The surface this nanobody covers is mostly helical, with a short stretch of loop, and it mixes aromatic side chains with charged ones. It belongs to a DUF4935 domain-containing protein from Methanomicrobia.

Target sequence: MLIAETNWLESIALAQDSAAAYLLDLADSKKIEIAVPEYSIYEADGSLNRKLIKRAEKIDDALSLLGQIAQTTHYADLCEKGREILKELKKLTLDDRTEIKRVLDEIKSMVRIIPYTSDASTRAEIMFESSSPPFKVGDCRIYASILAFLELIKEEYDSIIFYTADKEDFDHSKIHEDLRNLGVEFMFDSGTCVERVER

Starting nanobody: EVQLVESGGGVVQPGGSLRLSCAASGFRMTPYGFSWVRQAPGKGPEWVSSIYASESGTLYADSVKGRFTISRDNSKNTLYLQMNSLRPEDTALYYCARDANGRGGGSFDYSSQGTLVTVSS

A model of the two together, with the target as the first chain:
């Protein structure tokens, strides 16, 4: 069993990590089982939407600049070609935004979902307010969900790995101790995960 | 200026229904997830429900599943909470909140002031 979070989902949706995508392929082919917190899907959905909207806004700024430059007559033809290209890029960017649901739903069909419960929410609030790792409230919600899940699946799996690319937020001695006590391996690199699951 | 302004609170008998609204101004709702949170007298905040930025999914606290429905209308820049089969324990100050960056340093980056819901016979 491999447990992954928001950064893994984003890396697949943005096509930025081939080892992360290969782990998804292994899950789709039933060679491994991957579990993902429901809150990580909620968080990735928001993050991806915001990135694409910011990109579209930057394209609008460029369109406005070309409109201003085009008032100079000898630039007008080149500015019009540039505006046509930027309008098409904006359309593609907005089309990618409408694909976020489809991409995340596809990933959800290949993985086990760790539910975000009232208990997980309460545990996360306690972690956040007591300044416990992983400190940030979103990470606390994810981690609390994972801990509650591990308590429920007791010895269902010979091997459990928690993978996160977010070493800065998760690489703390308390989290290492928690996972060690649960018999969970803790990894920060998708390539290391591939090597481990193929062994 | 970013604002969230809620409405629709009031007094209702057990088993009754209310619909809360949360109007956003100063920003477009489309890229953000949103939550409803409640605070009963003398208690800490309790998460109630969340809705995805993409509108594809919703999350509910176990205590409200099947009774409450979160929804959004991005064209009206408004978030909703339909509350059915209300119970005395649902009595609280209800507020809406925008999720901070998904990895932000606070629970939420913007929240409304709250509307009181009282469920009593």
């Amino acid at each position: 069993m491999l447990i992954a979070e928001t950064n893994w989902l984003e890396s697949i949706a943005l096509a930025q990590d081939s080892a992360a995508a290969y782990l998804l392929d292994l899950a789709d082919s039933k060679k491994i089982e991957i579990a993902v917190p429901e809150y990580s899907i909620y968080e990735a959905d928001g993050s991806l939407n915001r990135k694409l909207i910011k990109r579209a806004e930057k394209i609008d700024d460029a369109l406005s600049l070309l409109g201003q430059i085009a008032q100079t007559t000898h630039y007008a033809d080149l500015c019009e070609k540039g505006r046509e290209i930027l309008k098409e890029l904006k359309k593609l960017t907005l089309d990618d935004r409408t694909e976020i649901k489809r991409v995340l739903d596809e990933i959800k069909s290949m993985v086990r979902i760790i539910p975000y419960t009232s208990d997980a929410s309460t545990r996360a609030e306690i972690m956040f307010e007591s300044s416990s790792p992983p400190f940030k409230v979103g990470d606390c919600r994810i981690y609390a969900s994972i801990l509650a899940f591990l308590e429920l699946i007791k010895e269902e799996y010979d091997s459990i790995i928690f993978y996160t690319a977010d070493k800065e937020d998760f690489d703390h001695s308390k989290i290492h101790e928690d996972l060690r006590n649960l018999g969970v391996e803790f990894m920060f690199d998708s390539g290391t995960c591939v090597e481990r699951v193929e062994r | 200026e970013v604002q969230l302004v809620e409405s629709g609170g009031g007094v209702v008998q057990p088993g009754g229904s209310l619909r809360l609204s949360c109007a956003a101004s100063g920003f477009r709702m489309t890229p953000y997830g949103f939550s409803w949170v409640r605070q009963a007298p003398g208690k800490g905040p309790e998460w109630v429900s969340s809705i995805y930025a993409s509108e594809s999914g919703t999350l509910y606290a176990d205590s409200v599943k099947g009774r409450f429905t979160i929804s959004r209308d991005n064209s009206k820049n408004t978030l909703y909470l339909q509350m059915n089969s209300l119970r005395p324990e649902d009595t609280a100050l209800y507020y809406c909140a925008r999720d901070a960056n998904g990895r932000g340093g606070g629970s939420f980056d913007y929240s409304s002031q709250g509307t009181l819901v009282t469920v009593s016979s």

Every structure here is predicted, and every effect rests on a computed assessment of the interface, not a measurement. Residues are numbered sequentially along each chain, without an antibody numbering scheme. Edits are always to the binder, and each candidate is made from and compared with the baseline, the best design so far.

At the start, the binder's CDR2 lies against target I41, Y42 and D45, its CDR1 reaches target R50 and I53, and its framework residue W47 rests on target Y116 and S121.

What happens with G33->I/S54->K, one edit in CDR1 and one in CDR2? Predicted binding is greatly reduced. In the baseline, binder G33 grazes target Y42, while binder S54 hydrogen-bonds to target D45 through both backbone and side chain. The candidate has no reliable placement, so its contacts are unknown. Lysine could in principle pair with aspartate, but may be too long to replace serine's close bond, and isoleucine adds bulk where there was no side chain. Either edit could be responsible.

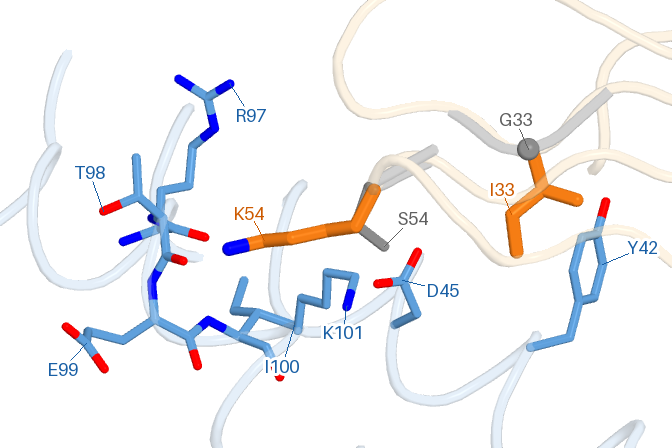
S54->K and G33->I overlaid on the baseline pose near target Y42, D45 and K101, with old side chains gray, new ones orange and target residues blue. Throughout, dashed lines are the polar contacts of just the one model drawn; the discussion ignores those that don't recur across predictions.

How does L59->T in CDR2 fare? This candidate is predicted to bind far more weakly. Binder L59 lies against target E38 and Y42, and with threonine no dependable complex emerges. Threonine is shorter and more polar, so it probably cannot cover the tyrosine ring as leucine does.

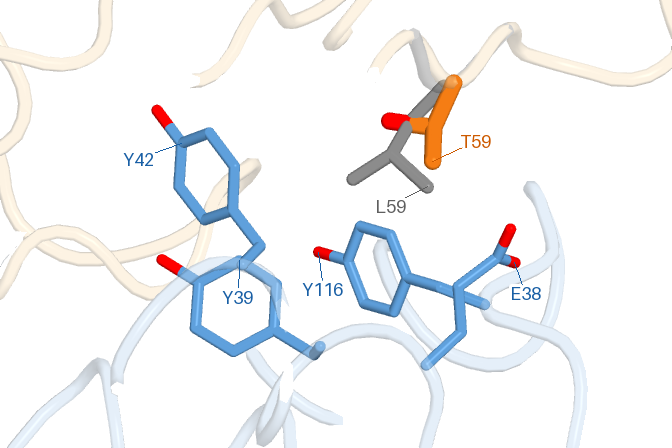
L59->T overlaid on the baseline pose, beside target E38, Y39, Y42 and Y116.

What about A53->L/N101->P, in CDR2 and CDR3? The pair is expected to reduce affinity sharply. Binder A53 makes a backbone hydrogen bond to target D45 and sits against target N49, whereas binder N101 only brushes target R50. The new arrangement is uncertain. Leucine may crowd the helix, or proline may bend CDR3 unfavorably, and this candidate cannot separate the two.

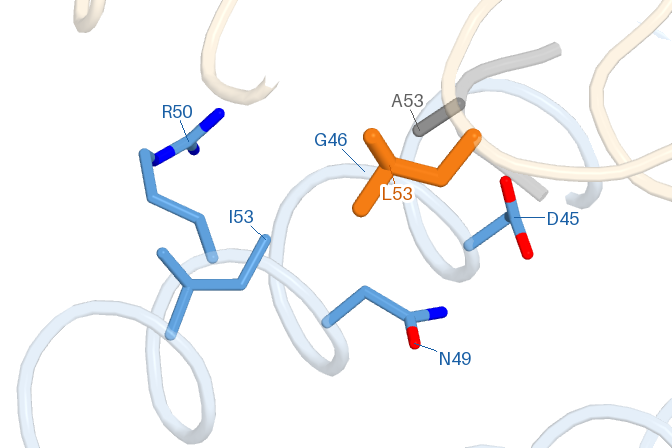
A53->L with target D45, G46, N49, R50 and I53.

Does P31->L in CDR1 make a difference? On its own, it greatly reduces predicted binding. Binder P31 nestles against target R50 and I53, and the leucine version cannot be placed with confidence. Both side chains are nonpolar, which suggests that proline's compact ring, or its restraint on the loop, matters more than hydrophobicity.

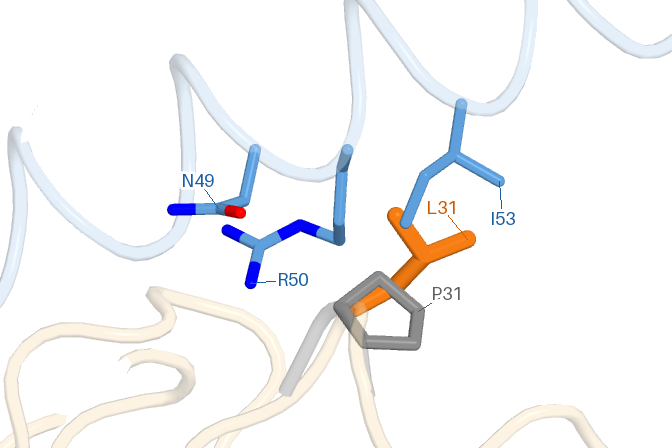
P31->L superimposed on the baseline pose, near target N49, R50 and I53.

What does A53->R do in CDR2? The nanobody is predicted to bind much more weakly. Alanine lets the binder backbone approach target D45 while fitting against target N49. Arginine offers a charge complementary to that aspartate, yet no convincing complex results. A likely reason is that so close an approach leaves little room for a long side chain.

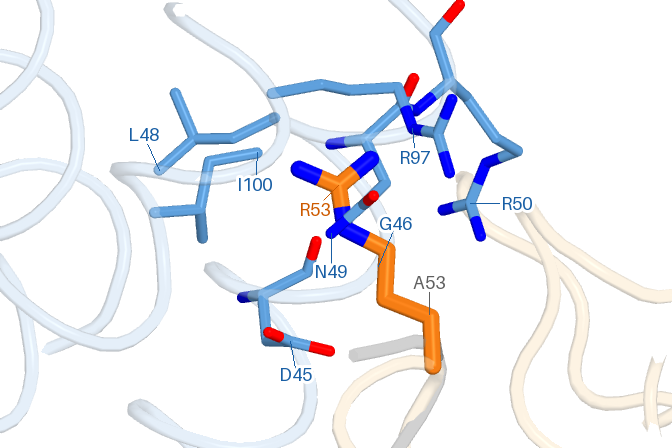
A53->R overlaid on the baseline pose, among target D45, N49, R50 and R97.

How does Y52->F/G105->R/S107->M, with one CDR2 edit and two in the framework, compare? Predicted binding is improved, and this candidate becomes the baseline. Binder F52 keeps the tyrosine's contacts with target I41, Y42 and D45, so the hydroxyl appears dispensable. Binder R105, like the glycine before it, only skims target F128.

The visible change is at binder position 107. Serine makes glancing contact with target E125, F128, V137 and R141, while methionine settles against the first three and forms a backbone hydrogen bond to the arginine. A flexible, nonpolar side chain suits that phenylalanine and valine and plausibly explains the gain, although none of the three edits is tested alone.

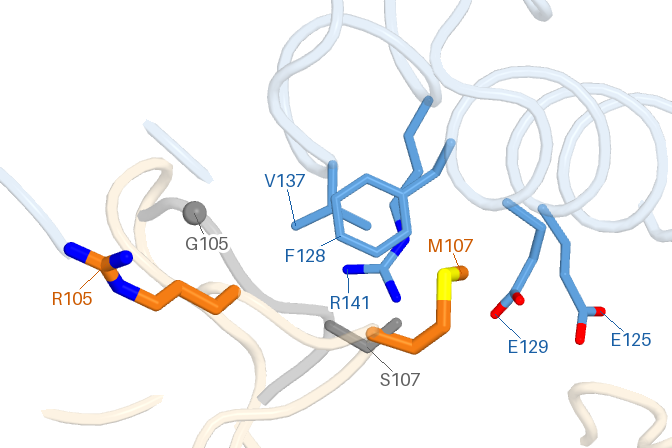
S107->M and G105->R with target E125, F128, V137 and R141.

What follows from T30->L/P31->I in CDR1? A large reduction in affinity is expected. Binder T30 has only a marginal contact with target R97, but binder P31 rests on target R50 and I53 and, in this baseline, makes a backbone hydrogen bond to that arginine. The candidate's contacts cannot be read reliably. The result agrees with P31->L in suggesting a need for proline, though T30->L may contribute.

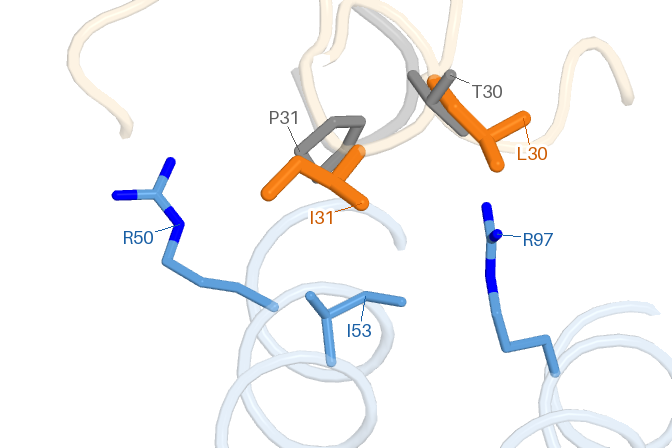
P31->I and T30->L with target R50, I53 and R97.

How does the design respond to S54->T in CDR2? Predicted binding is reduced by a wide margin. Binder S54 holds target D45 through backbone and side-chain hydrogen bonds. Threonine retains a hydroxyl, yet gives no trustworthy bound arrangement. Its extra methyl group may crowd the site or turn the hydroxyl away, so the same functional group does not guarantee the same fit.

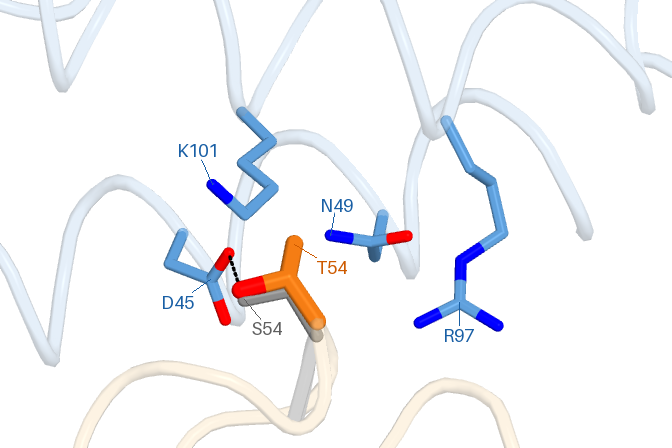
S54->T with target D45, N49, R97 and K101.

What is the effect of D99->L/N101->Y/G102->K, all in CDR3? This candidate is predicted to bind far more weakly. Binder D99 both touches and hydrogen-bonds to target Y42, while binder N101 and G102 scarcely reach target R50 and K136, respectively. Leucine's side chain cannot form a hydrogen bond, making it a reasonable suspect. With three edits and no secure placement, however, the cause stays open.

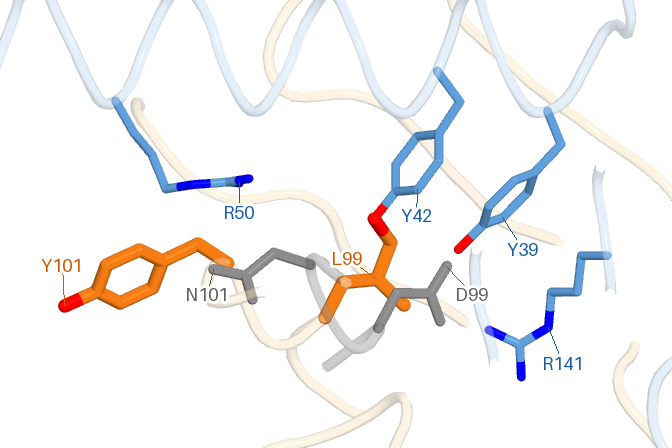
D99->L and N101->Y with target Y39, Y42, R50 and R141.

Where does F34->M/F108->Y, in CDR1 and the framework, leave the design? The pair is expected to enhance affinity, and both edits are carried forward. Binder M34 keeps the backbone hydrogen bond that phenylalanine makes to target Y42. Binder Y108 lies against target R141, which the old side chain only brushes, and binder P31 gains contact with target N49. Tyrosine's ring and polar tip make it a good neighbor for arginine, while methionine may subtly reposition CDR1. Their separate shares are unknown.

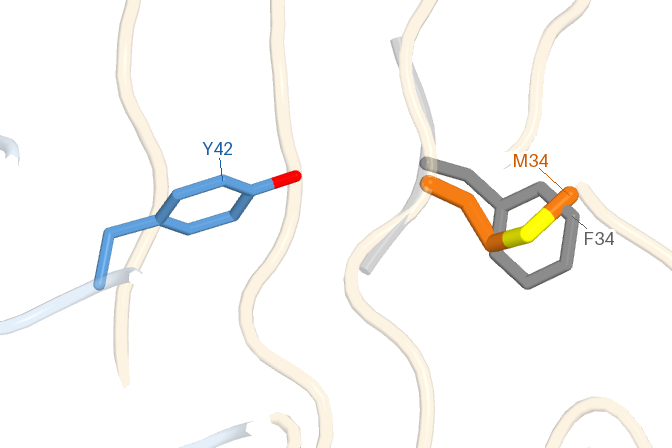
F34->M beside target Y42.

What comes of A53->Q/M107->S, in CDR2 and the framework? Predicted binding is sharply reduced. In the baseline, the backbone of binder A53 bonds to target D45, and binder M107 covers target E125, F128 and V137 while its backbone bonds to target R141. The candidate's placement is unresolved. Glutamine may be too bulky, as leucine and arginine seem to be, and serine probably leaves the nonpolar patch uncovered. Neither edit can be blamed alone.

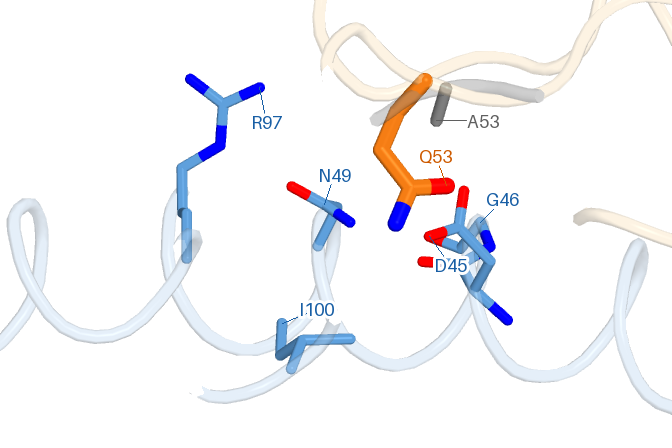
A53->Q overlaid on the baseline pose, near target D45, G46, N49 and R97.

How does F52->L in CDR2 turn out? It is expected to reduce affinity greatly. Binder F52 spreads across target I41, Y42 and D45, whereas leucine yields no credible complex. Since tyrosine and phenylalanine both make these contacts, the site appears to need a broad aromatic ring.

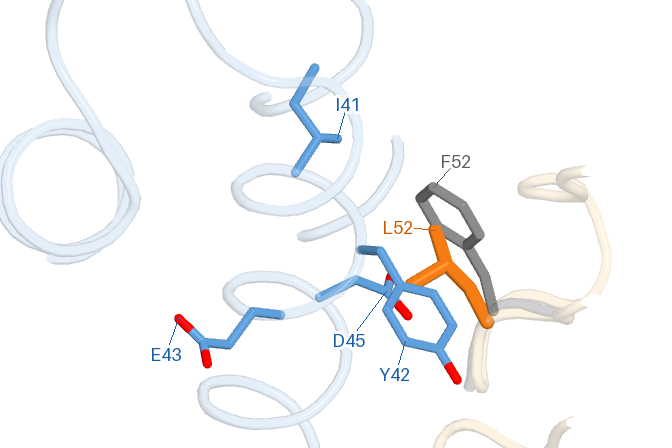
F52->L superimposed on the baseline pose, beside target I41, Y42, E43 and D45.

What does L59->M in CDR2 bring? The nanobody is predicted to bind more tightly, and the edit joins the baseline. Methionine preserves leucine's contacts with target E38 and Y42 and also reaches target Y116 in the loop. Taken with L59->T, this suggests that the position rewards nonpolar reach: short, polar threonine ranks lowest, leucine higher, and the longer, unbranched methionine highest.

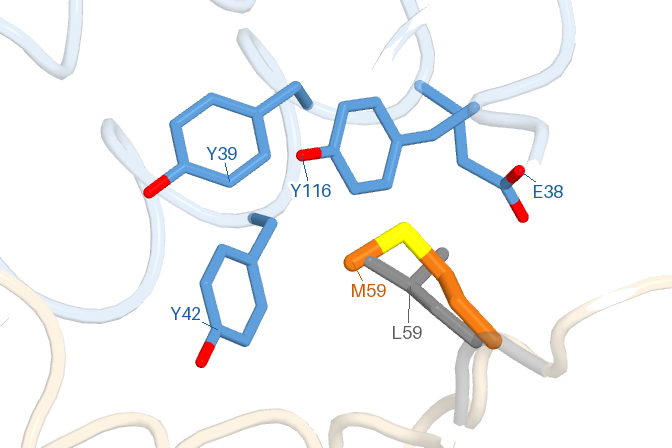
L59->M with target E38, Y39, Y42 and Y116.

What happens with S54->R/S56->E in CDR2? Much weaker binding is predicted. Binder S54 hydrogen-bonds to target D45, and binder S56 touches target K101. Each edit offers its neighbor an opposite charge, yet no reliable placement results. As with lysine and threonine, position 54 may lack room for more than serine, though the glutamate could also contribute.

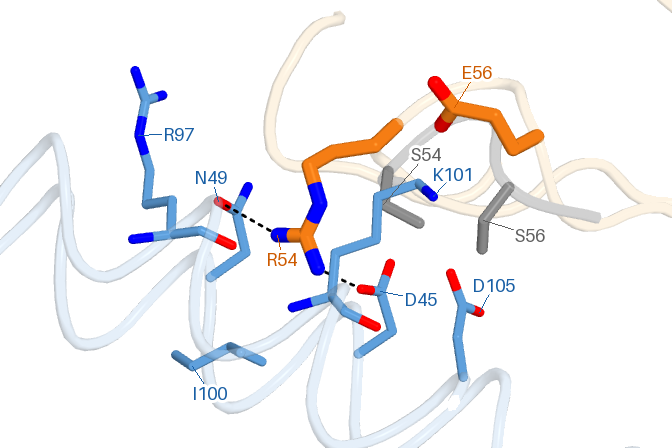
S54->R and S56->E with target D45, N49, R97, K101 and D105.

How does R28->F/Y32->D/S35->V in CDR1 fare? Predicted binding is greatly reduced. Binder R28 forms a salt bridge with target E57, while phenylalanine finds no lasting contact. Binder position 32 trades packing against target R50 for a salt bridge to it, and position 35 still only grazes target Y42. Elsewhere, binder M59 and D99 gain contacts with target Y39, and D99 pairs with target R141, but binder P31 loses its hold on target N49 and R50. The losses in CDR1 seem to outweigh the gains, though no single edit is isolated.

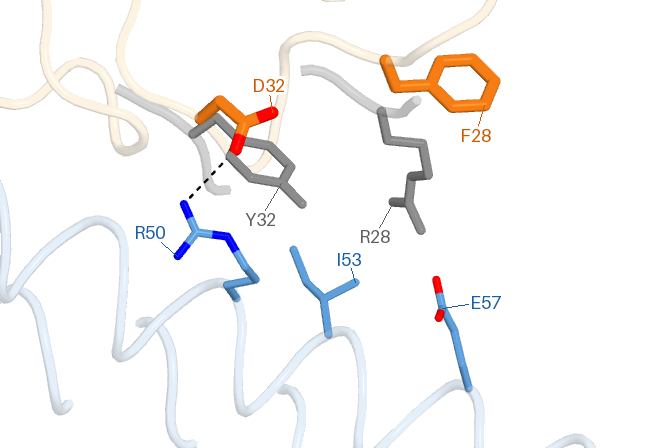
Y32->D and R28->F with target R50, I53 and E57.

The best design overall carries F34->M/Y52->F/L59->M/G105->R/S107->M/F108->Y. It is predicted to bind far more tightly than the start, with a confidently modelled interface.

Final nanobody: EVQLVESGGGVVQPGGSLRLSCAASGFRMTPYGMSWVRQAPGKGPEWVSSIFASESGTMYADSVKGRFTISRDNSKNTLYLQMNSLRPEDTALYYCARDANGRGRGMYDYSSQGTLVTVSS

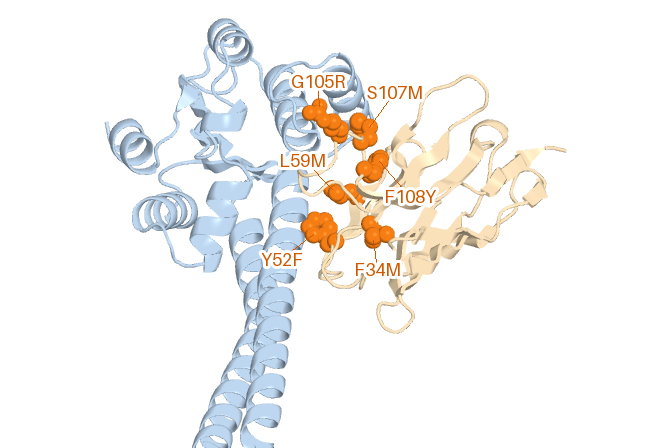
The final complex, with the target pale blue, the binder pale orange and side chains that differ from the start as orange spheres.

The predictions favor a close fit around target Y42 and D45: an aromatic ring at binder position 52, small alanine and serine at 53 and 54, a long nonpolar side chain at 59, and probably a hydrogen-bonding aspartate at 99. In CDR1 they favor binder P31 against target N49, R50 and I53, and possibly binder R28 opposite target E57. The framework also takes part, with binder W47 on target Y116, binder M107 on target F128 and V137, and binder Y108 on target R141, although the last two are tested only alongside other edits. The changes to avoid, by these predictions, are enlarging binder positions 53 or 54, even to offer a complementary charge, removing the rings at 31 or 52, and making 59 short and polar.